# Reading a nanobody interface swap by swap: a Pedobacter response regulator

The target is a response regulator from Pedobacter, possibly one domain of the full protein.

Target sequence: MNKRILTIEDDPDILAILEIVFQEEGFEFISNSKGMTADEITLVHPDLVLLDVRIFGFEKTGAQICKELKQNAETRNLPIILLSAEQNLAQLAEACGADHYINKPFDIDDVVKVVNQFAS

Starting nanobody, with both chains numbered sequentially: QVQLVESGGGLVQSGDSLRLSCTASGRTSDIDDMGWYRQAPGKRRELVADISIGGSTLYADSVKGRFTISRDNTKDTVYLQMNSLKPEDTAVYYCNAFGKEEVEYYWGKGTQVTVSS

Folding the sequences together gives this model.
Amino acid sequence: MNKRILTIEDDPDILAILEIVFQEEGFEFISNSKGMTADEITLVHPDLVLLDVRIFGFEKTGAQICKELKQNAETRNLPIILLSAEQNLAQLAEACGADHYINKPFDIDDVVKVVNQFAS
Amino acid sequence: QVQLVESGGGLVQSGDSLRLSCTASGRTSDIDDMGWYRQAPGKRRELVADISIGGSTLYADSVKGRFTISRDNTKDTVYLQMNSLKPEDTAVYYCNAFGKEEVEYYWGKGTQVTVSS
């Protein structure tokens, strides 16, 4: 019943705020601070992925992970939203097939609005 | 910065094969993924095939079993072998490379592939 939001983000302050806010919105909040492969994400069965582009210490960027998810029939329709400070975020989202992007720094209300839009 | 130069496009008939190549030059040590996108008239650019520096491949469903991507890391060159071509494969094919540390996609100017019935 509750939509499951997977957030892959290494900033613990961002994760803490998003957990509170998404739980208040009625979402199941699942987080990962170290990075996940496309196969690991698939096993979570999320309804939406909020994905940082630079994932410290991980073998792939969020853009590469997104590209893999969008080329797999099982996950192609999974909403993926990039959350990043990269200047070229619009171009990254287009190339990797992300459904939307949010630049850092961001307004929490904007993140909630976007997630509600794509997770419905 | 990275420059990508495609070659091998052309006009062929349905059922024919064609081989595209793309060579990267410039600051190539940052390149991880290389691949091919295509854009048909009136459509969005779509990923066709991709290959990582380690050799892992991705293919669009529409080309699986017909197209094969490969790469020669000593030449910074990626290839797309396109077999059993269909009119639906008609598009401009763009070489693409991803710079991992820069987090940036690089694009070639494209090469036209036209498949007549």

All structures and binding outcomes here were computed from predicted interfaces; none has been measured.

## 1. D33N with E104Q

D33, in CDR1 of the binder, formed a salt bridge with the target's helical K67. E104, in CDR3, only grazed N88 in a target loop. This design made both side chains neutral.

Relative to the best design so far, here the start, the pair probably binds much worse, so the start was kept. The model found no reliable placement for either new residue. Asparagine cannot form a salt bridge with K67, which may explain much of the drop, but the two swaps were not separated.

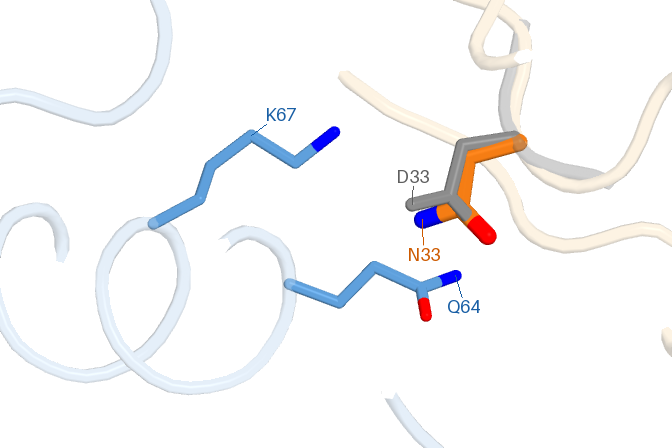
D33N (old side chain gray, new one orange) near target residues Q64 and K67 (blue), with the variant laid onto the earlier design's pose. Only one of the repeated predictions is pictured each time, with dashes for its possible hydrogen bonds; a bond that most other predictions lack is treated as absent in the text.

## 2. L58F

L58, in CDR2, rested against the target's E68, on the same helix as K67. The swap replaced a compact greasy side chain with a larger aromatic one.

If the binder is given L58F, it will likely bind the target much worse, and the start remained the best design so far. No trustworthy pose emerged, so there were no new contacts to read. The added bulk of phenylalanine may be hard to fit here.

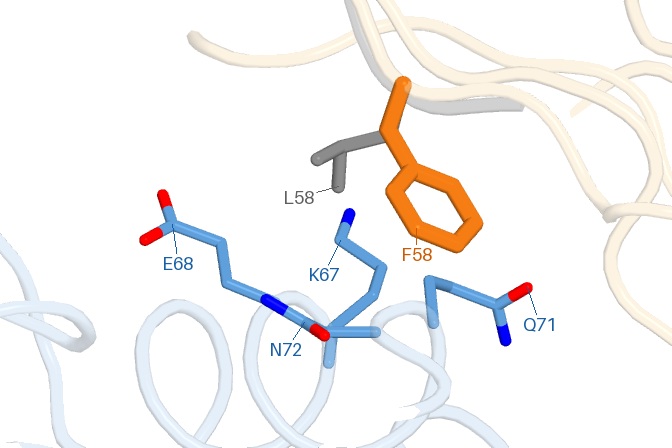
L58F beside target residues K67, E68, Q71 and N72, with the variant laid onto the earlier design's pose.

## 3. D33W with V103F

D33 was again the residue paired with K67. V103, in CDR3, packed against the target's R54, E86 and L92, and its backbone hydrogen-bonded to N88. Both positions received large aromatic residues.

Introducing D33W and V103F into the binder is predicted to lower its affinity for the target sharply. The start was retained. Neither residue could be placed with confidence. Tryptophan has no charge to offer K67, and phenylalanine is much larger than valine; either change could have done the damage.

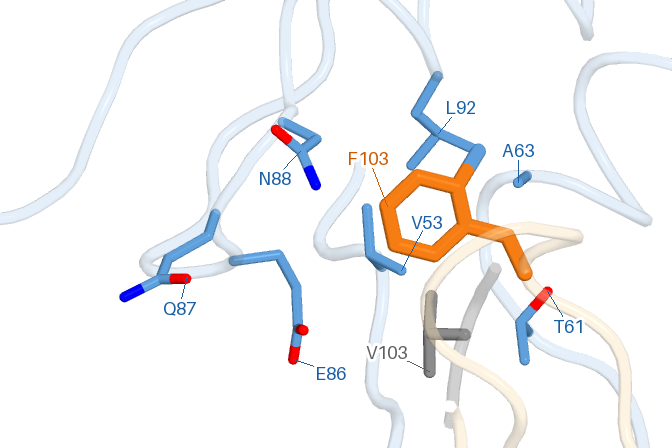
V103F near target residues V53, T61, A63, E86, Q87, N88 and L92.

## 4. D32Q

D32, next to D33 in CDR1, hydrogen-bonded to the target's Q64. Glutamine is longer than aspartate and carries no charge.

With the best design so far as the baseline, D32Q is predicted to lower affinity for the target by a wide margin, and it was not carried forward. The modelled complex was too uncertain to show what replaced the Q64 contact. Glutamine can still hydrogen-bond, so the lost charge or the extra length may matter more.

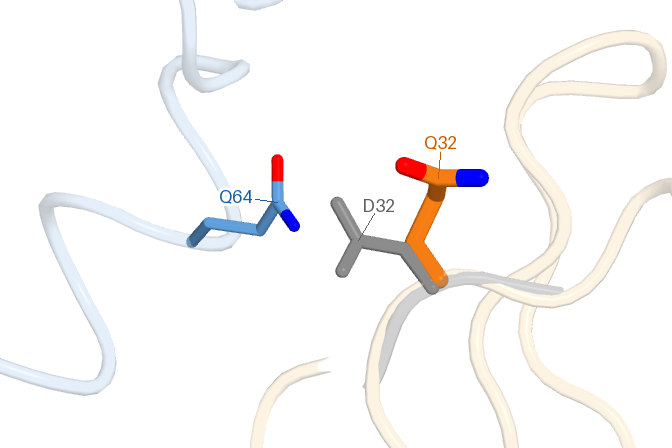
D32Q near target residue Q64, with the variant laid onto the earlier design's pose.

## 5. V103F

This design made the CDR3 swap alone, at the valine that sat among R54, E86 and L92 of the target.

Were the binder to take on V103F, the expected result would be a large loss of binding. The start stayed in place. The prediction again gave no dependable pose, but the swap was now isolated: it was enough by itself to spoil the predicted interface. Size is the likeliest reason, since both side chains are greasy.

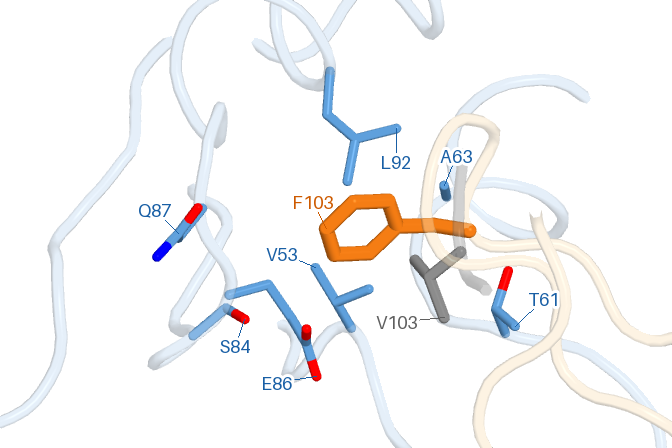
V103F near target residues V53, T61, A63, S84, E86, Q87 and L92.

## 6. D32E with D50N

D32 held its hydrogen bond to the target's Q64, while D50, in CDR2, both packed against K67 and formed a salt bridge with it. The first swap kept the charge on a longer side chain; the second removed it.

For the variant with both swaps, the interface with the target is predicted to bind worse, so neither was kept. The binder settled in a different pose, with E32 forming a salt bridge with R54 and N50 packing against F56. Losing D50's charge opposite K67 may have favored the move, though the pair leaves that unproven.

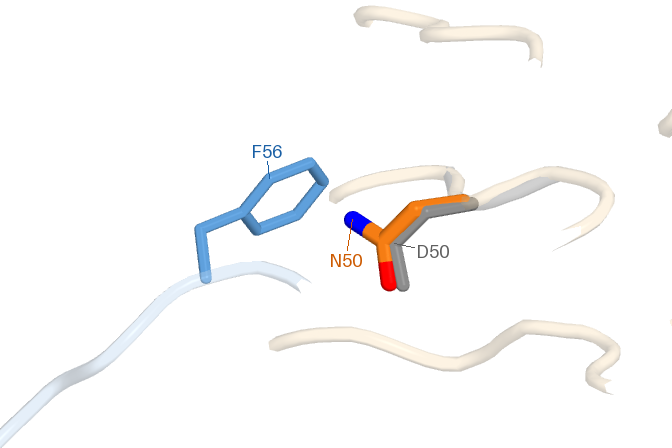
D50N near target residue F56, with the old binder laid onto the new pose.

## 7. F98L with V103F

F98, in CDR3, packed against the target's T61, A63 and Q64. Leucine took its place while phenylalanine replaced V103, the neighbor of R54, E86 and L92.

Relative to the best design so far, this pair probably binds much worse, and the start was kept. The pose shifted. L98 made only slight contact with R54 and T61; F103 packed broadly, but its backbone hydrogen bond moved from N88 to T61. D32's bond to Q64 and K100's to the backbone of E59 disappeared, as did L47's packing on K67. V103F had already failed alone in the predictions, so the share due to F98L was unclear.

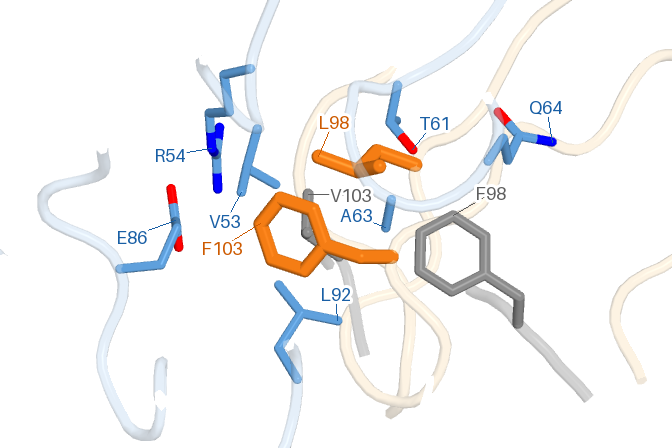
V103F and F98L near target residues V53, R54, T61, A63, Q64, E86 and L92.

## 8. F98Y

Here F98, still packed against T61, A63 and Q64, gained a hydroxyl while keeping its aromatic ring.

If the binder is given F98Y, it will likely bind the target much worse. The swap was dropped. The binder adopted a different pose in which Y98 packed against R54 and E86 instead. The extra polar group may be unwelcome in the original spot.

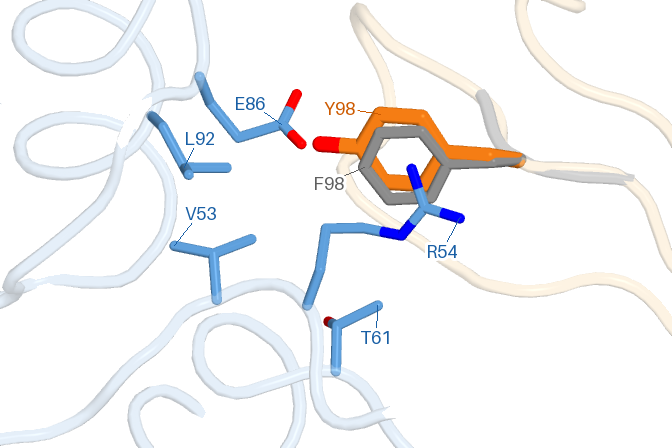
F98Y near target residues V53, R54, T61, E86 and L92, with the old binder laid onto the new pose.

## 9. Y59K with Y105I

Y59, in CDR2, just brushed the target's Q71. Y105, late in CDR3, packed against L92 and A95 on a target helix. One swap introduced a positive charge; the other exchanged an aromatic residue for a branched greasy one.

Introducing Y59K and Y105I into the binder is predicted to keep its affinity for the target about the same, and the start remained the reference. K59 still only brushed Q71, and I105 kept L92 but lost A95. K100 gained packing on E59 and E102 a backbone hydrogen bond to R54, while F98 lost its packing on T61 and Q64. These gains and losses may roughly cancel.

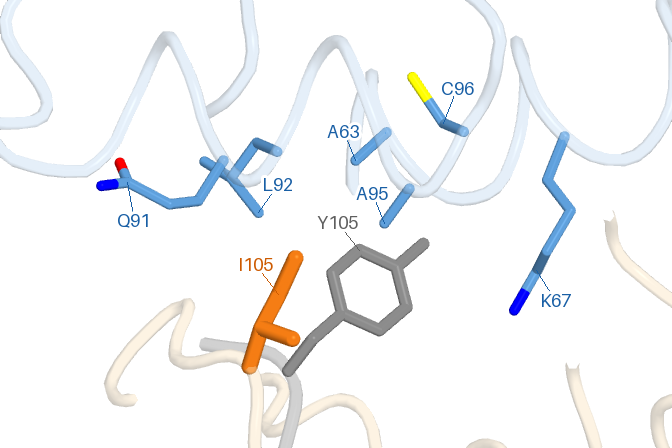
Y105I near target residues A63, K67, Q91, L92, A95 and C96.

## 10. Y105R

The same tyrosine, lying against L92 and A95, was replaced by a long, positively charged arginine.

With the best design so far as the baseline, Y105R is predicted to lower affinity for the target greatly, so it was not adopted. R105 had no dependable placement. A charged side chain is a poor match for the greasy surface of L92 and A95, which probably accounts for the result.

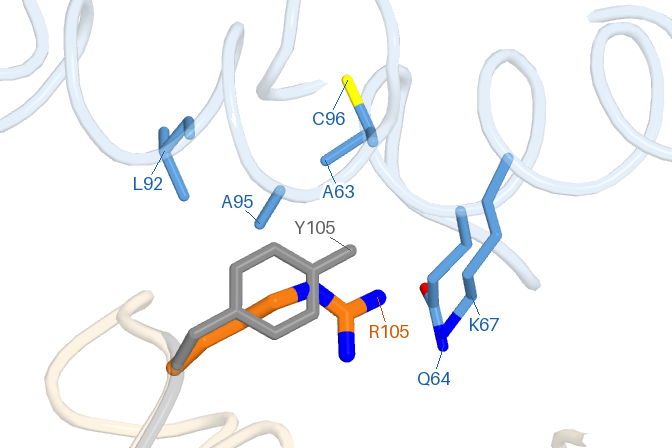
Y105R near target residues A63, Q64, K67, L92, A95 and C96, with the variant laid onto the earlier design's pose.

## 11. V103Y

V103 still packed among R54, E86 and L92, with its backbone bonded to N88. Tyrosine brought both an aromatic ring and a hydroxyl.

Were the binder to take on V103Y, the expected result would be a large loss of binding, and valine was retained. The model again failed to settle on a pose. As with phenylalanine here, the likely problem is size.

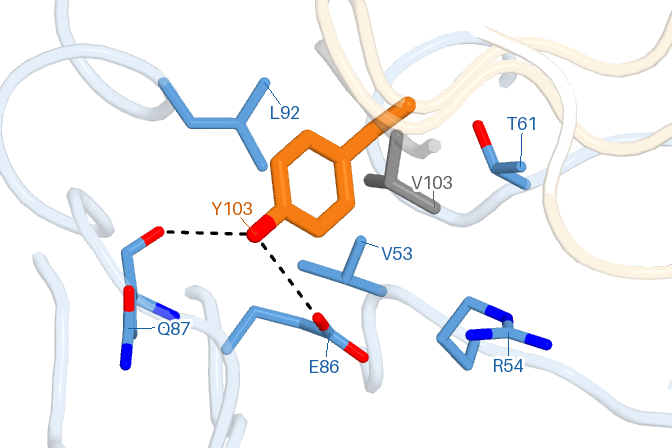
V103Y near target residues V53, R54, T61, E86, Q87 and L92.

## 12. E102T with Y105F

E102, in CDR3, lightly touched the target's R54 and E86, and Y105 packed against L92 and A95. The first swap removed a negative charge; the second removed only a hydroxyl.

For the variant with both swaps, the interface with the target is predicted to bind much better, and it became the best design so far. T102 kept the same light contacts, while F105 held L92 and A95 and added A63. A fully greasy ring may suit that patch better, but the gain cannot be assigned to either swap alone.

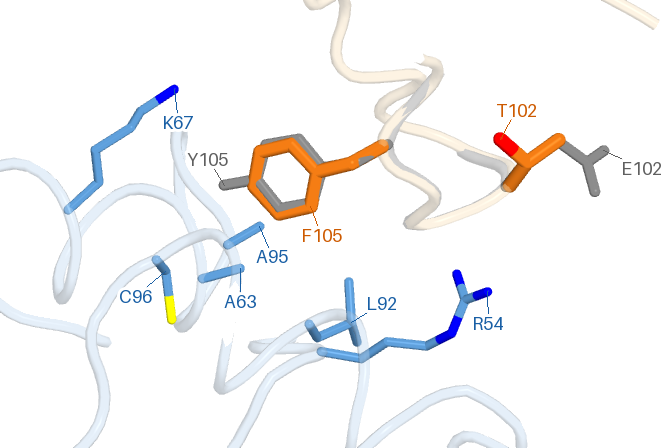
Y105F and E102T near target residues R54, A63, K67, L92, A95 and C96.

## 13. F105L

Working from the updated binder, this design replaced F105, which packed against A63, L92 and A95, with the smaller, non-aromatic leucine.

Relative to the best design so far, F105L is predicted to bind the target better, and it was carried forward. L105 gave up A63 but reached Q91 while keeping L92 and A95. Y37 also packed on A95, V103 packed on V53, and T102 gained a backbone hydrogen bond to R54; F98 lost A63. A compact greasy side chain may let the surrounding residues settle more closely.

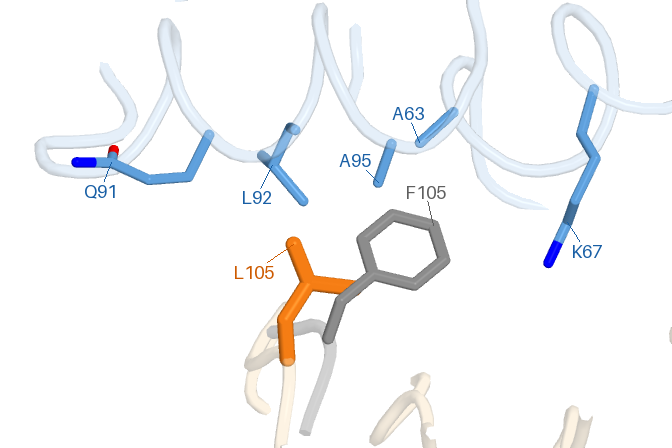
F105L near target residues A63, K67, Q91, L92 and A95.

## 14. D33G with L58I

In the new best design, D33 kept its salt bridge with K67, and L58 packed against K67, E68 and Q71. Glycine removed one side chain altogether; isoleucine changed the shape of the other.

If the binder is given D33G and L58I, it will likely bind the target much worse. Both were discarded. No reliable pose was found. Glycine cannot pair with K67, a plausible cause, but the effect of L58I was not isolated.

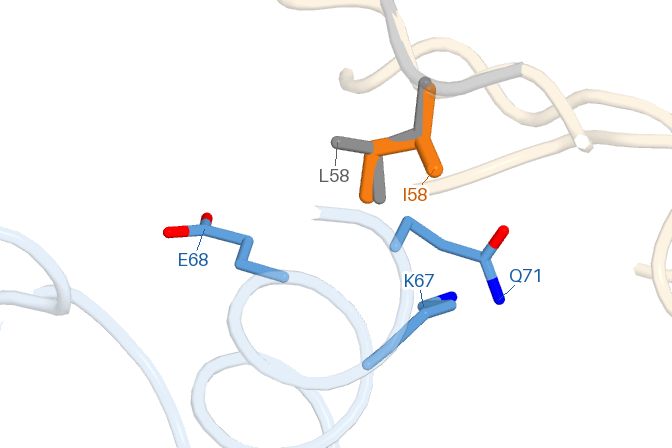
L58I near target residues K67, E68 and Q71, with the variant laid onto the earlier design's pose.

## 15. F98L

F98 now packed against T61 and Q64. This design tested leucine there without any change at V103.

Introducing F98L into the binder is predicted to lower its affinity for the target sharply, so phenylalanine stayed. L98 touched T61, A63, Q64, K67 and L92 only lightly. D50 lost its packing on K67, V103 its packing on E86, and K100 its hydrogen bond to the backbone of E59. Leucine probably fills this site less well than the larger aromatic ring.

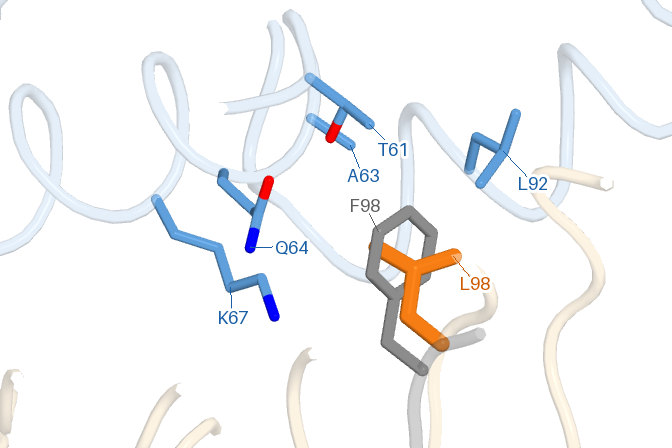
F98L near target residues T61, A63, Q64, K67 and L92.

## 16. D32E with L58G

D32 now only skimmed Q64, while L58 still covered K67, E68 and Q71. The design lengthened the acid and stripped away the leucine side chain.

With the best design so far as the baseline, D32E and L58G together are predicted to lower affinity for the target by a large margin. Neither was carried forward. The pose was unreliable. Glycine has no side chain with which to cover the helix, a likely contributor, though the pair hides each swap's share.

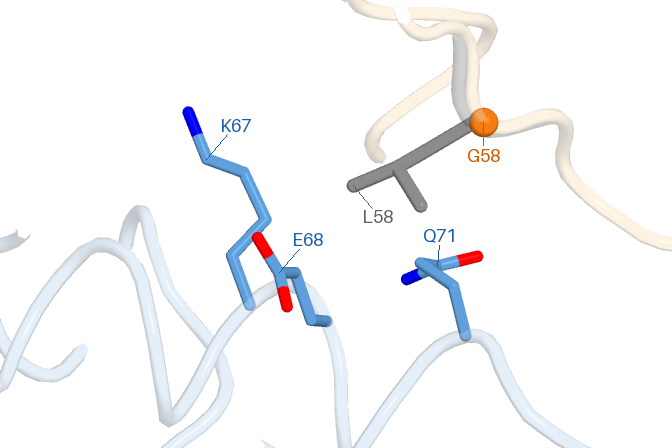
L58G near target residues K67, E68 and Q71, with the variant laid onto the earlier design's pose.

## 17. D32E

This design made the D32E swap alone, at the CDR1 residue skimming Q64.

Were the binder to take on D32E, the expected result would be a loss of binding, though not a drastic one. The swap was rejected. E32 still only skimmed Q64, but K100 no longer packed on E59 and T102 lost its backbone hydrogen bond to R54. The direct contact does not explain the result; the extra length may have disturbed the neighboring fit.

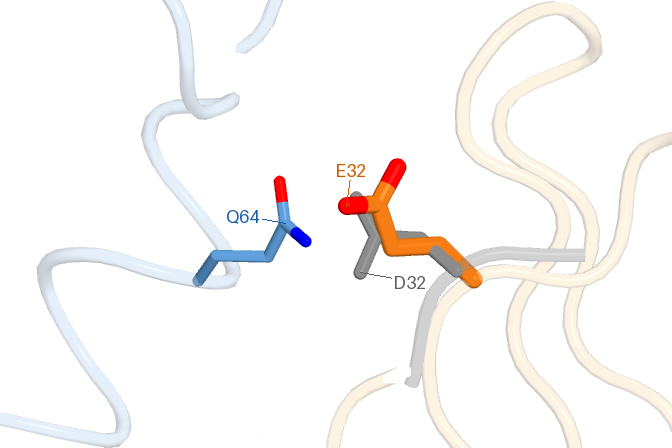
D32E near target residue Q64.

## The best design overall

The best design was the one reached with F105L. It differs from the start by E102T and Y105L, and its predicted binding is much better than the start's.

Final nanobody sequence: QVQLVESGGGLVQSGDSLRLSCTASGRTSDIDDMGWYRQAPGKRRELVADISIGGSTLYADSVKGRFTISRDNTKDTVYLQMNSLKPEDTAVYYCNAFGKETVELYWGKGTQVTVSS

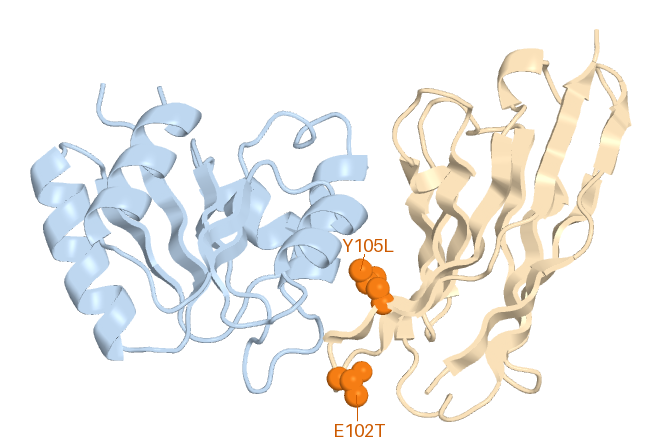
The whole final complex, with the target pale blue, the binder pale orange and the side chains that differ from the start shown as orange spheres.

## What this target wants from a binder

The predictions favor acids opposite the target's K67. D33 and D50 both pair with it in the final model, and every design that replaced either one was predicted to fare worse, although always alongside another swap. At position 32, aspartate is favored: glutamine and the longer glutamate each lost ground alone.

L58 should probably stay leucine to cover K67, E68 and Q71. Phenylalanine failed there by itself; isoleucine and glycine failed only in combinations. In CDR3, F98 appears to need an aromatic ring without a hydroxyl, since both leucine and tyrosine were predicted to be much worse. V103 calls for a small greasy side chain among V53, R54, E86 and L92, where larger aromatics did badly.

Position 105 faces L92 and A95 and favors a greasy side chain, with leucine the best seen and arginine strongly disfavored. Threonine at 102 belongs to the best design, but its own contribution remains untested. Overall, the predictions advise keeping the acids near K67, preserving the close fit of F98 and V103, and avoiding charge at 105.